The target is a HAD domain-containing protein from Gracilimonas. The site in question is built mostly from loops and helices, and it mixes acidic side chains with polar, hydrophobic and basic ones.

Target sequence: MELHDRNSENNSNRKLTVFVDIDGVLNTEDHLRRQKKQTGRTTSRDWCPIAMAHLKLVVEYYNGQIVVTSTWRYDHSLRQLKALFEENGVPGDFVVDVTPSLIYESSGKVNRGDEIRQWIAEHLYSEEIPRYVILDDIDEGLSQFGERFIQCDPQVGFADKAKVKKIAALI

The starting design is a 66-residue minibinder: MSLQLLLRRFRYVQRFGRVPEDARDWFEENGLDIEEFYEFTKEAFGGEPVSIFLEFEEFLEDFKNR

Here is the predicted structure of the unmutated complex.
């Protein structure tokens, strides 16, 4: 699949921030089901190769960076997340941060959209038009981001090339 | 609330020992106690997080039928 950046002349130096969930996006239900059938149920550290290849392509083509939104950040440091991405074929250096964990402060009144909005406010405040997309299978306060929310089917996740095309059309 | 979102909330419980209100509400609406479920998972998994949706759904069903 070939990507085209229709606005590259105007945006060539700005990083694309990709907010990435893991479960249902990279660690897809179809891939897990296949693993379970072939090897029994062992660790879920082996994510869908097609989803990872798509993610790598997007980050490389758009001079991007990855910010992890997943509950995996509860149990893994940034260094450990970098290593997991590296093991799964995406350079760990592309993973630059995680979103803040705000839900424990509010008994569930705060959602993932709030966590992402805070990260944007803290790190992209100097940009008139911040360049980002959000990959997630659940609308947990994400519809506020409009077309920037690239909702995945948890069965196939980001292995769905229509999601890659949607990013290309948007950016 | 979908079961995938419920699992997302349950990982918070496993990590921090605090129960988000929406997760507690879901369990109560279904006649279940999330703290009892958490203890049930600790016995079954030795304290390891329940991270895979397919296993979570089966385990929740086992809890209901205990």
């Amino acid at each position: 699949m070939e990507l085209h950046d229709r606005n590259s002349e105007n945006n060539s130096n700005r990083k694309l921030t990709v907010f990435v969930d893991i479960d249902g996006v990279l660690n897809t239900e179809d891939h897990l089901r296949r693993q379970k059938k072939q090897t029994g149920r062992t660790t879920s550290r082996d994510w869908c190769p097609i989803a990872m290849a798509h993610l790598k392509l997007v980050v490389e083509y758009y001079n991007g960076q990855i910010v992890v939104t997943s509950t995996w950040r509860y149990d893994h440091s940034l260094r450990q997340l970098k290593a997991l991405f590296e093991e799964n074929g995406v350079p760990g250096d592309f993973v630059v941060d995680v979103t803040p964990s705000l839900i424990y402060e509010s008994s569930g009144k705060v959602n993932r959209g709030d966590e992402i909005r805070q990260w944007i406010a803290e790190h992209l405040y100097s940009e008139e038009i911040p360049r980002y997309v959000i990959l997630d299978d659940i609308d947990e306060g994400l519809s506020q981001f409009g077309e920037r929310f690239i909702q995945c089917d948890p069965q196939v996740g980001f292995a769905d090339k229509a999601k890659v095309k949607k990013i290309a059309a948007l950016i | 609330m979908s079961l995938q979102l419920l699992l997302r909330r349950f990982r918070y419980v496993q990590r921090f020992g605090r129960v988000p209100e929406d997760a507690r509400d879901w369990f109560e609406e279904n006649g279940l106690d999330i703290e009892e479920f958490y203890e049930f998972t600790k016995e079954a998994f030795g304290g390891e997080p329940v991270s895979i949706f397919l296993e979570f759904e089966e385990f929740l069903e086992d809890f209901k039928n205990r």

Each trial makes one or more substitutions in the parent, the best binder so far, and is compared with it. All structures and changes in binding described here are computed, not measured.

## Trial 1: R15A

Consider R15A, which is predicted to improve binding. In the binder's first helix, Arg15 forms a salt bridge with target Asp75 and lies against target Tyr74, hydrogen bonding to its backbone. Alanine keeps only the packing against Tyr74, so the contacts don't explain the gain. R15A is carried forward.

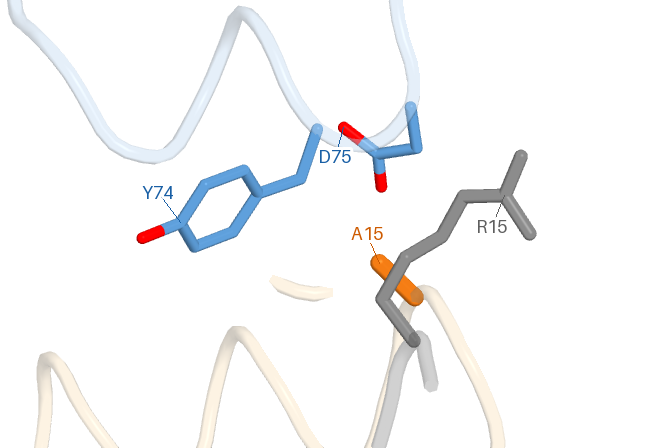
R15A beside target Tyr74 and Asp75, with the old side chain in gray, the new one in orange and target residues in blue. Each close-up shows one of several predicted models, with close polar atoms joined by dashes; a bond that most other predictions lack is treated as absent in the text.

## Trial 2: F16H

Here F16H keeps predicted binding steady. Both rings rest against target Tyr74 from the first helix, which suggests that this contact tolerates a more polar ring. The parent keeps Phe16.

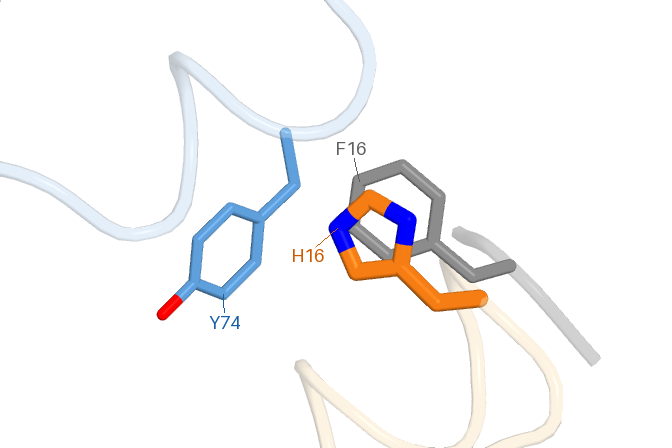
F16H with target Tyr74.

## Trial 3: R18P

The R18P variant is expected to bind the target less well. This loop position touches target Tyr104 before and after, and binder Gln4 even gains a hydrogen bond to target Glu29. The cost may instead come from proline restricting the loop's backbone. Arg18 stays.

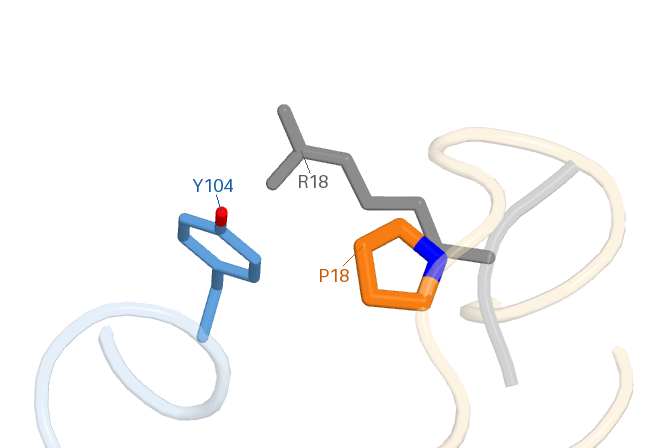
R18P with target Tyr104.

## Trial 4: F53Y

If I had to sum up the prediction for F53Y in a word, it'd be neutral. Phe53, in the binder's fourth helix, only grazes target Glu29, while tyrosine settles against target Asp23. The new contact brings no clear benefit, and the parent is unchanged.

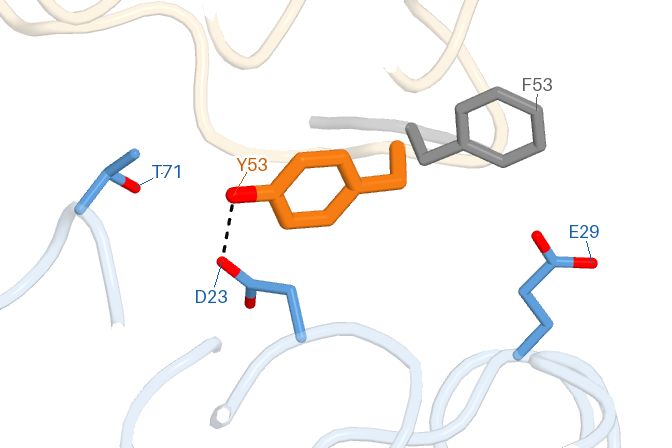
F53Y with target Asp23, Glu29 and Thr71.

## Trial 5: E55L

Consider E55L, which sharply worsens predicted binding. Glu55, also in the binder's fourth helix, merely brushes target Thr42, yet with leucine the binder can no longer be placed reliably on the target. So faint a contact doesn't account for so large a loss. Glu55 stays.

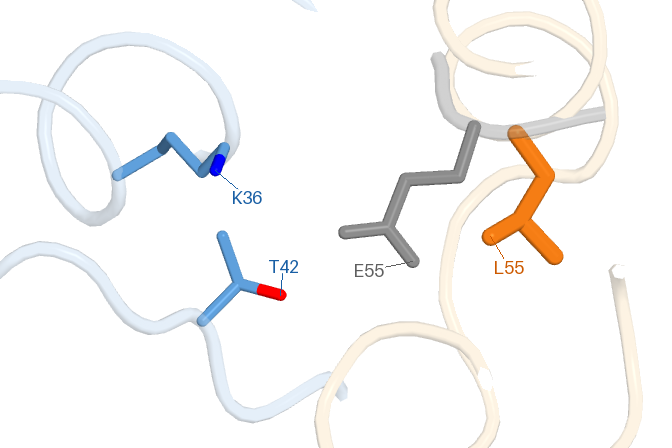
E55L with target Lys36 and Thr42.

## Trial 6: I52D

Here I52D greatly raises predicted binding. Ile52 sits in a binder loop with no consistent partner, whereas aspartate nestles against target Leu32, Thr42 and Ser44 and hydrogen bonds to the latter two. A carboxylate is a good acceptor for hydroxyl groups, which plausibly explains the gain.

Contacts shift elsewhere too: binder Gln4 picks up target Glu29 and Pro154, while binder Tyr12 and Arg18 stop packing against target Tyr104. I52D joins the parent.

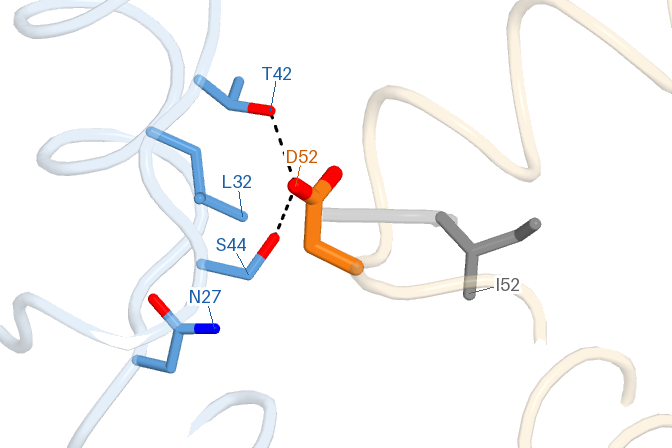
I52D with target Asn27, Leu32, Thr42 and Ser44.

## Trial 7: D25E

The D25E variant is predicted to bind about as well as the parent. This position in the binder's second helix makes no lasting contact with either acid in place, so the extra length seems to matter little. Asp25 stays.

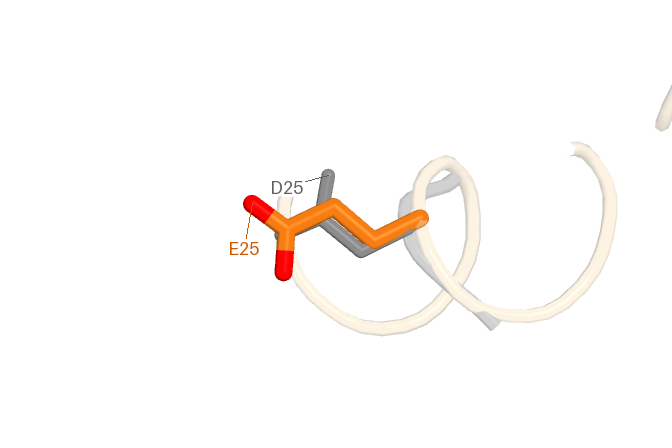
D25E, with no target residue near enough to be drawn.

## Trial 8: D52T

In two words, the prediction for D52T is much worse. Threonine still touches target Leu32 and Ser44, but the hydrogen bonds to target Thr42 and Ser44 disappear, along with some contacts from the binder's first helix. A neutral hydroxyl appears to be a poor stand-in for the carboxylate. Asp52 stays.

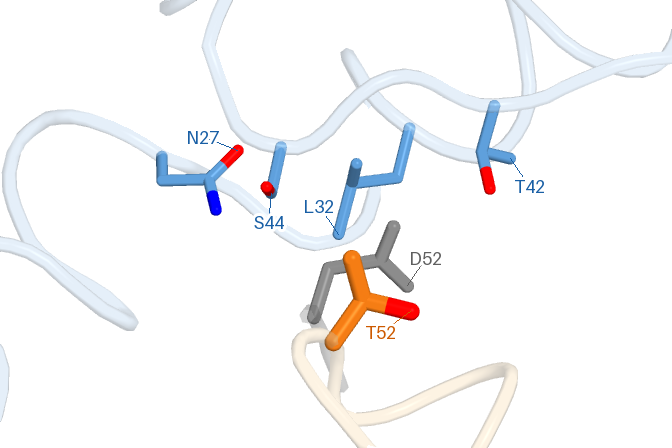
D52T with target Asn27, Leu32, Thr42 and Ser44.

## Trial 9: D52S

Consider D52S, which greatly weakens modelled binding. Serine retains only the contact with target Leu32, and renewed contacts between binder Tyr12 and target Tyr104 don't compensate. Since serine is unbranched, the lost hydrogen bonds or charge look a likelier problem here than side-chain branching. The parent keeps Asp52.

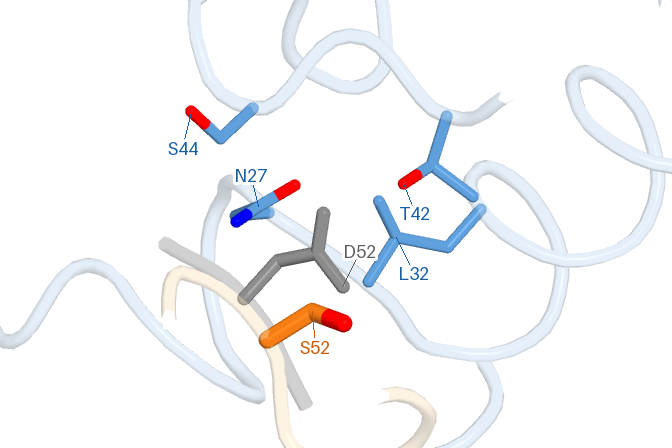
D52S with target Asn27, Leu32, Thr42 and Ser44.

## Trial 10: R8H+R18Q

Here R8H+R18Q lowers predicted binding by a wide margin. From the binder's first helix, Arg8 forms salt bridges with target Asp21, Asp136, Asp137 and Glu140. Histidine, shorter and mostly uncharged, loses them all and keeps only its packing with target Thr71 and Ile138.

In the binder loop, Gln18 gives up a salt bridge to target Glu105. Leaving the acidic cluster unpaired is a plausible cost, but the two substitutions can't be separated here. Neither is kept.

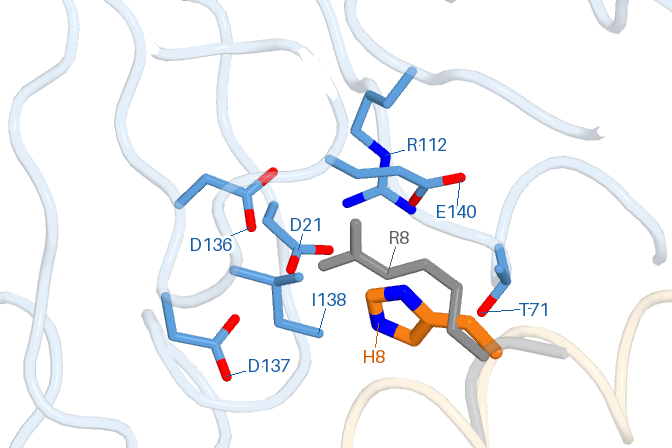
R8H with target Asp21, Asp136, Asp137, Glu140 and their neighbours.

## Trial 11: L7Y+F59A

The L7Y+F59A variant is expected to bind the target better. Leu7, in the binder's first helix, has no stable contact, and tyrosine only just reaches target Asp23. Position 59, in the fourth helix, has no regular target partner either way.

Meanwhile, binder Arg11 trades its salt bridge with target Asp23 for one with Asp75 and comes to lie against target Trp72. That rearrangement may help, though neither substitution can be credited alone. Both are carried forward.

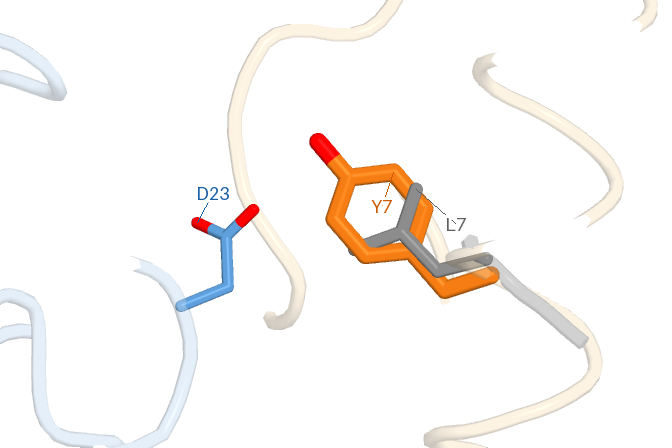
L7Y with target Asp23.

## Trial 12: R8W+L54E

If I had to sum up the computed result for R8W+L54E, it'd be far worse. In the parent, Arg8 pairs with the target's acidic cluster, and Leu54 in the fourth helix lies against target Leu32, Arg33 and Thr42. The variant has no dependable bound arrangement. A bulky neutral ring among acids could be responsible, as could a charge in place of a hydrophobic contact. Both are dropped.

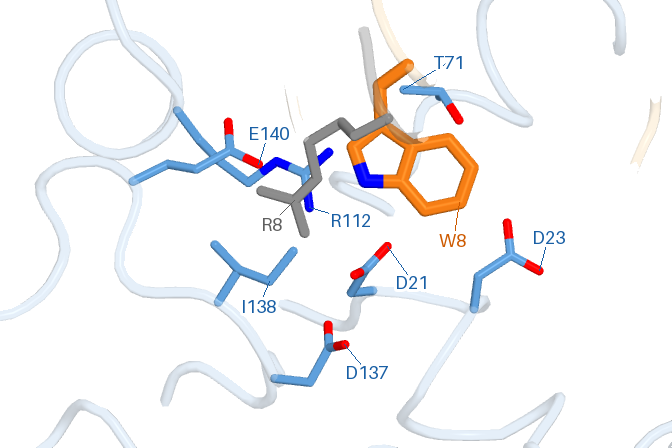
R8W with target Asp21, Asp23, Asp137, Glu140 and their neighbours.

## Trial 13: S51P

Consider S51P, which leaves predicted binding about where it was. Binder loop residue Ser51 skims target Ser44 and Trp72, while proline makes a backbone hydrogen bond to Ser44. Binder Arg11 and Glu55 also gain salt bridges, to target Asp23 and Lys36 respectively. The extra contacts yield no clear advantage, and Ser51 stays.

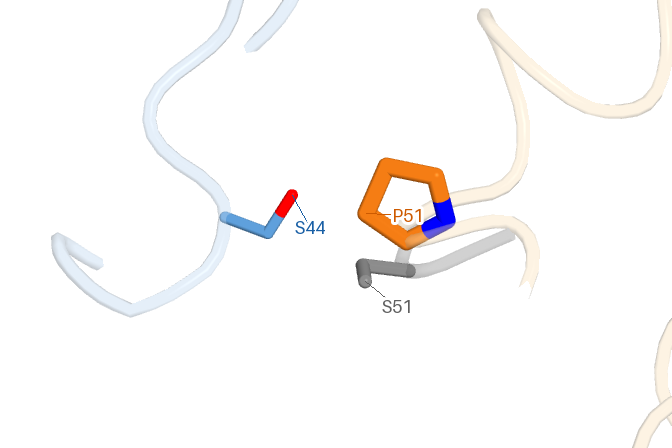
S51P with target Ser44.

## Trial 14: R18W

Here R18W lowers computed binding steeply. Binder Arg18 hydrogen bonds to the backbone of target Tyr104, whereas tryptophan simply leans on that residue. Binder Asp52 also loses its hydrogen bond to target Ser44, which bonds to binder Ser51 instead. The large ring may be shifting how the binder sits. Arg18 stays.

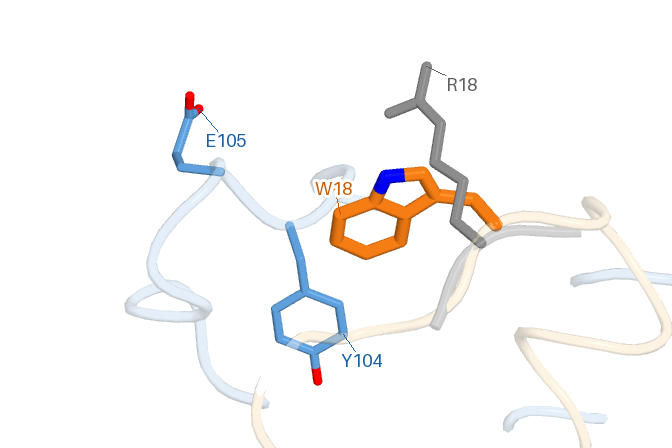
R18W with target Tyr104 and Glu105.

## Trial 15: D52L+F53P

The D52L+F53P variant is predicted to bind more weakly. Leucine touches target Leu32 and Ser44, but its side chain cannot make aspartate's hydrogen bonds. Proline moves the contact at binder position 53 from target Glu29 to Asp23. The loss fits the other replacements of Asp52, although proline may contribute. Neither is kept.

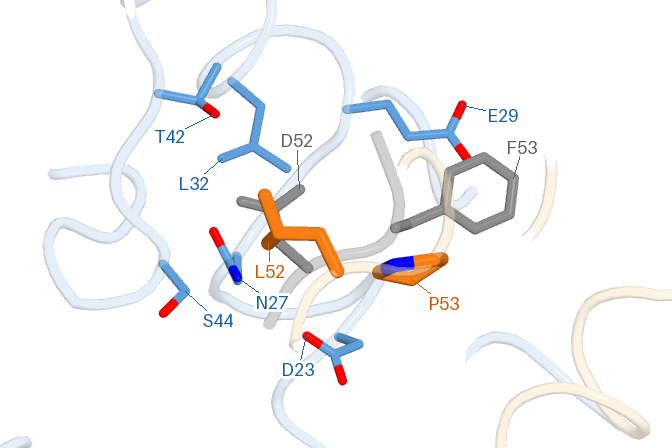
D52L+F53P with target Asp23, Asn27, Glu29, Leu32, Thr42 and Ser44.

## Trial 16: R18M+S51A

In a word, the prediction for R18M+S51A is neutral. Methionine gives up the hydrogen bond to the backbone of target Tyr104, and alanine, like serine, only skims target Ser44 and Trp72. Unless the two substitutions offset each other, binder position 18 may need a flexible side chain more than a charged one. The parent is unchanged.

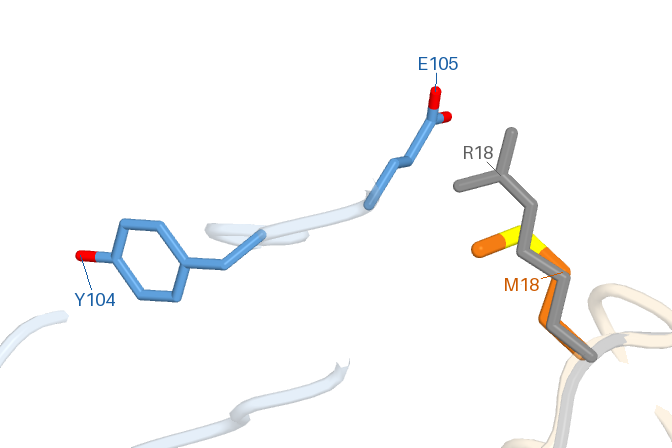
R18M with target Tyr104 and Glu105.

## Trial 17: Y12F+S51N

Consider Y12F+S51N, which worsens predicted binding. In the binder's first helix, phenylalanine preserves the packing against target Tyr74, Ile103 and Tyr104 but loses the hydrogen bond to the Tyr104 backbone. Binder Asn51 makes only glancing contacts. The missing hydroxyl is a reasonable suspect, though it isn't tested alone. Neither substitution is kept.

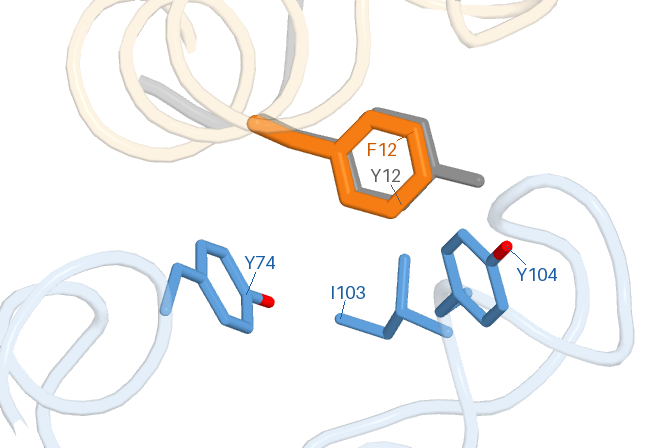
Y12F with target Tyr74, Ile103 and Tyr104.

## What the predictions favor

The best design is the one from trial 11. It carries L7Y+R15A+I52D+F59A and is predicted to bind far better than the start, with a confidently modelled interface.

Final sequence: MSLQLLYRRFRYVQAFGRVPEDARDWFEENGLDIEEFYEFTKEAFGGEPVSDFLEFEEALEDFKNR

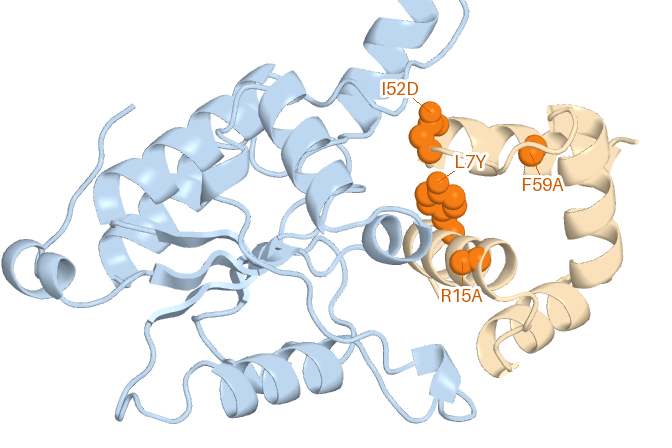
The final complex, with the target in pale blue, the binder in pale orange and the side chains that differ from the start as orange spheres.

Along the binder's first helix, the predictions favor long, positive side chains facing the target's acids. Arg8 meets target Asp21, Asp136, Asp137 and Glu140, while binder Arg9 and Arg11 pair with target Glu140 and Asp75 respectively. Aromatic rings at binder positions 12 and 16 cover target Tyr74 and Tyr104, with tyrosine the safer choice at 12. At position 15, a small alanine does better than arginine.

On the other side of the interface, they favor aspartate at binder position 52, hydrogen bonding to target Thr42 and Ser44. Nearby, binder Leu54 supplies hydrophobic contact with target Leu32, and binder Glu58 pairs with target Lys36. Binder Tyr7 and Ala59 are supported only as a pair, while positions 16, 25, 51 and 53 each tolerate some change.

The predictions argue against a hydrophobic or small hydroxyl side chain at binder position 52, proline or tryptophan at 18, and leucine at 55. Replacing binder Arg8 also looks risky, although that evidence comes only from paired substitutions.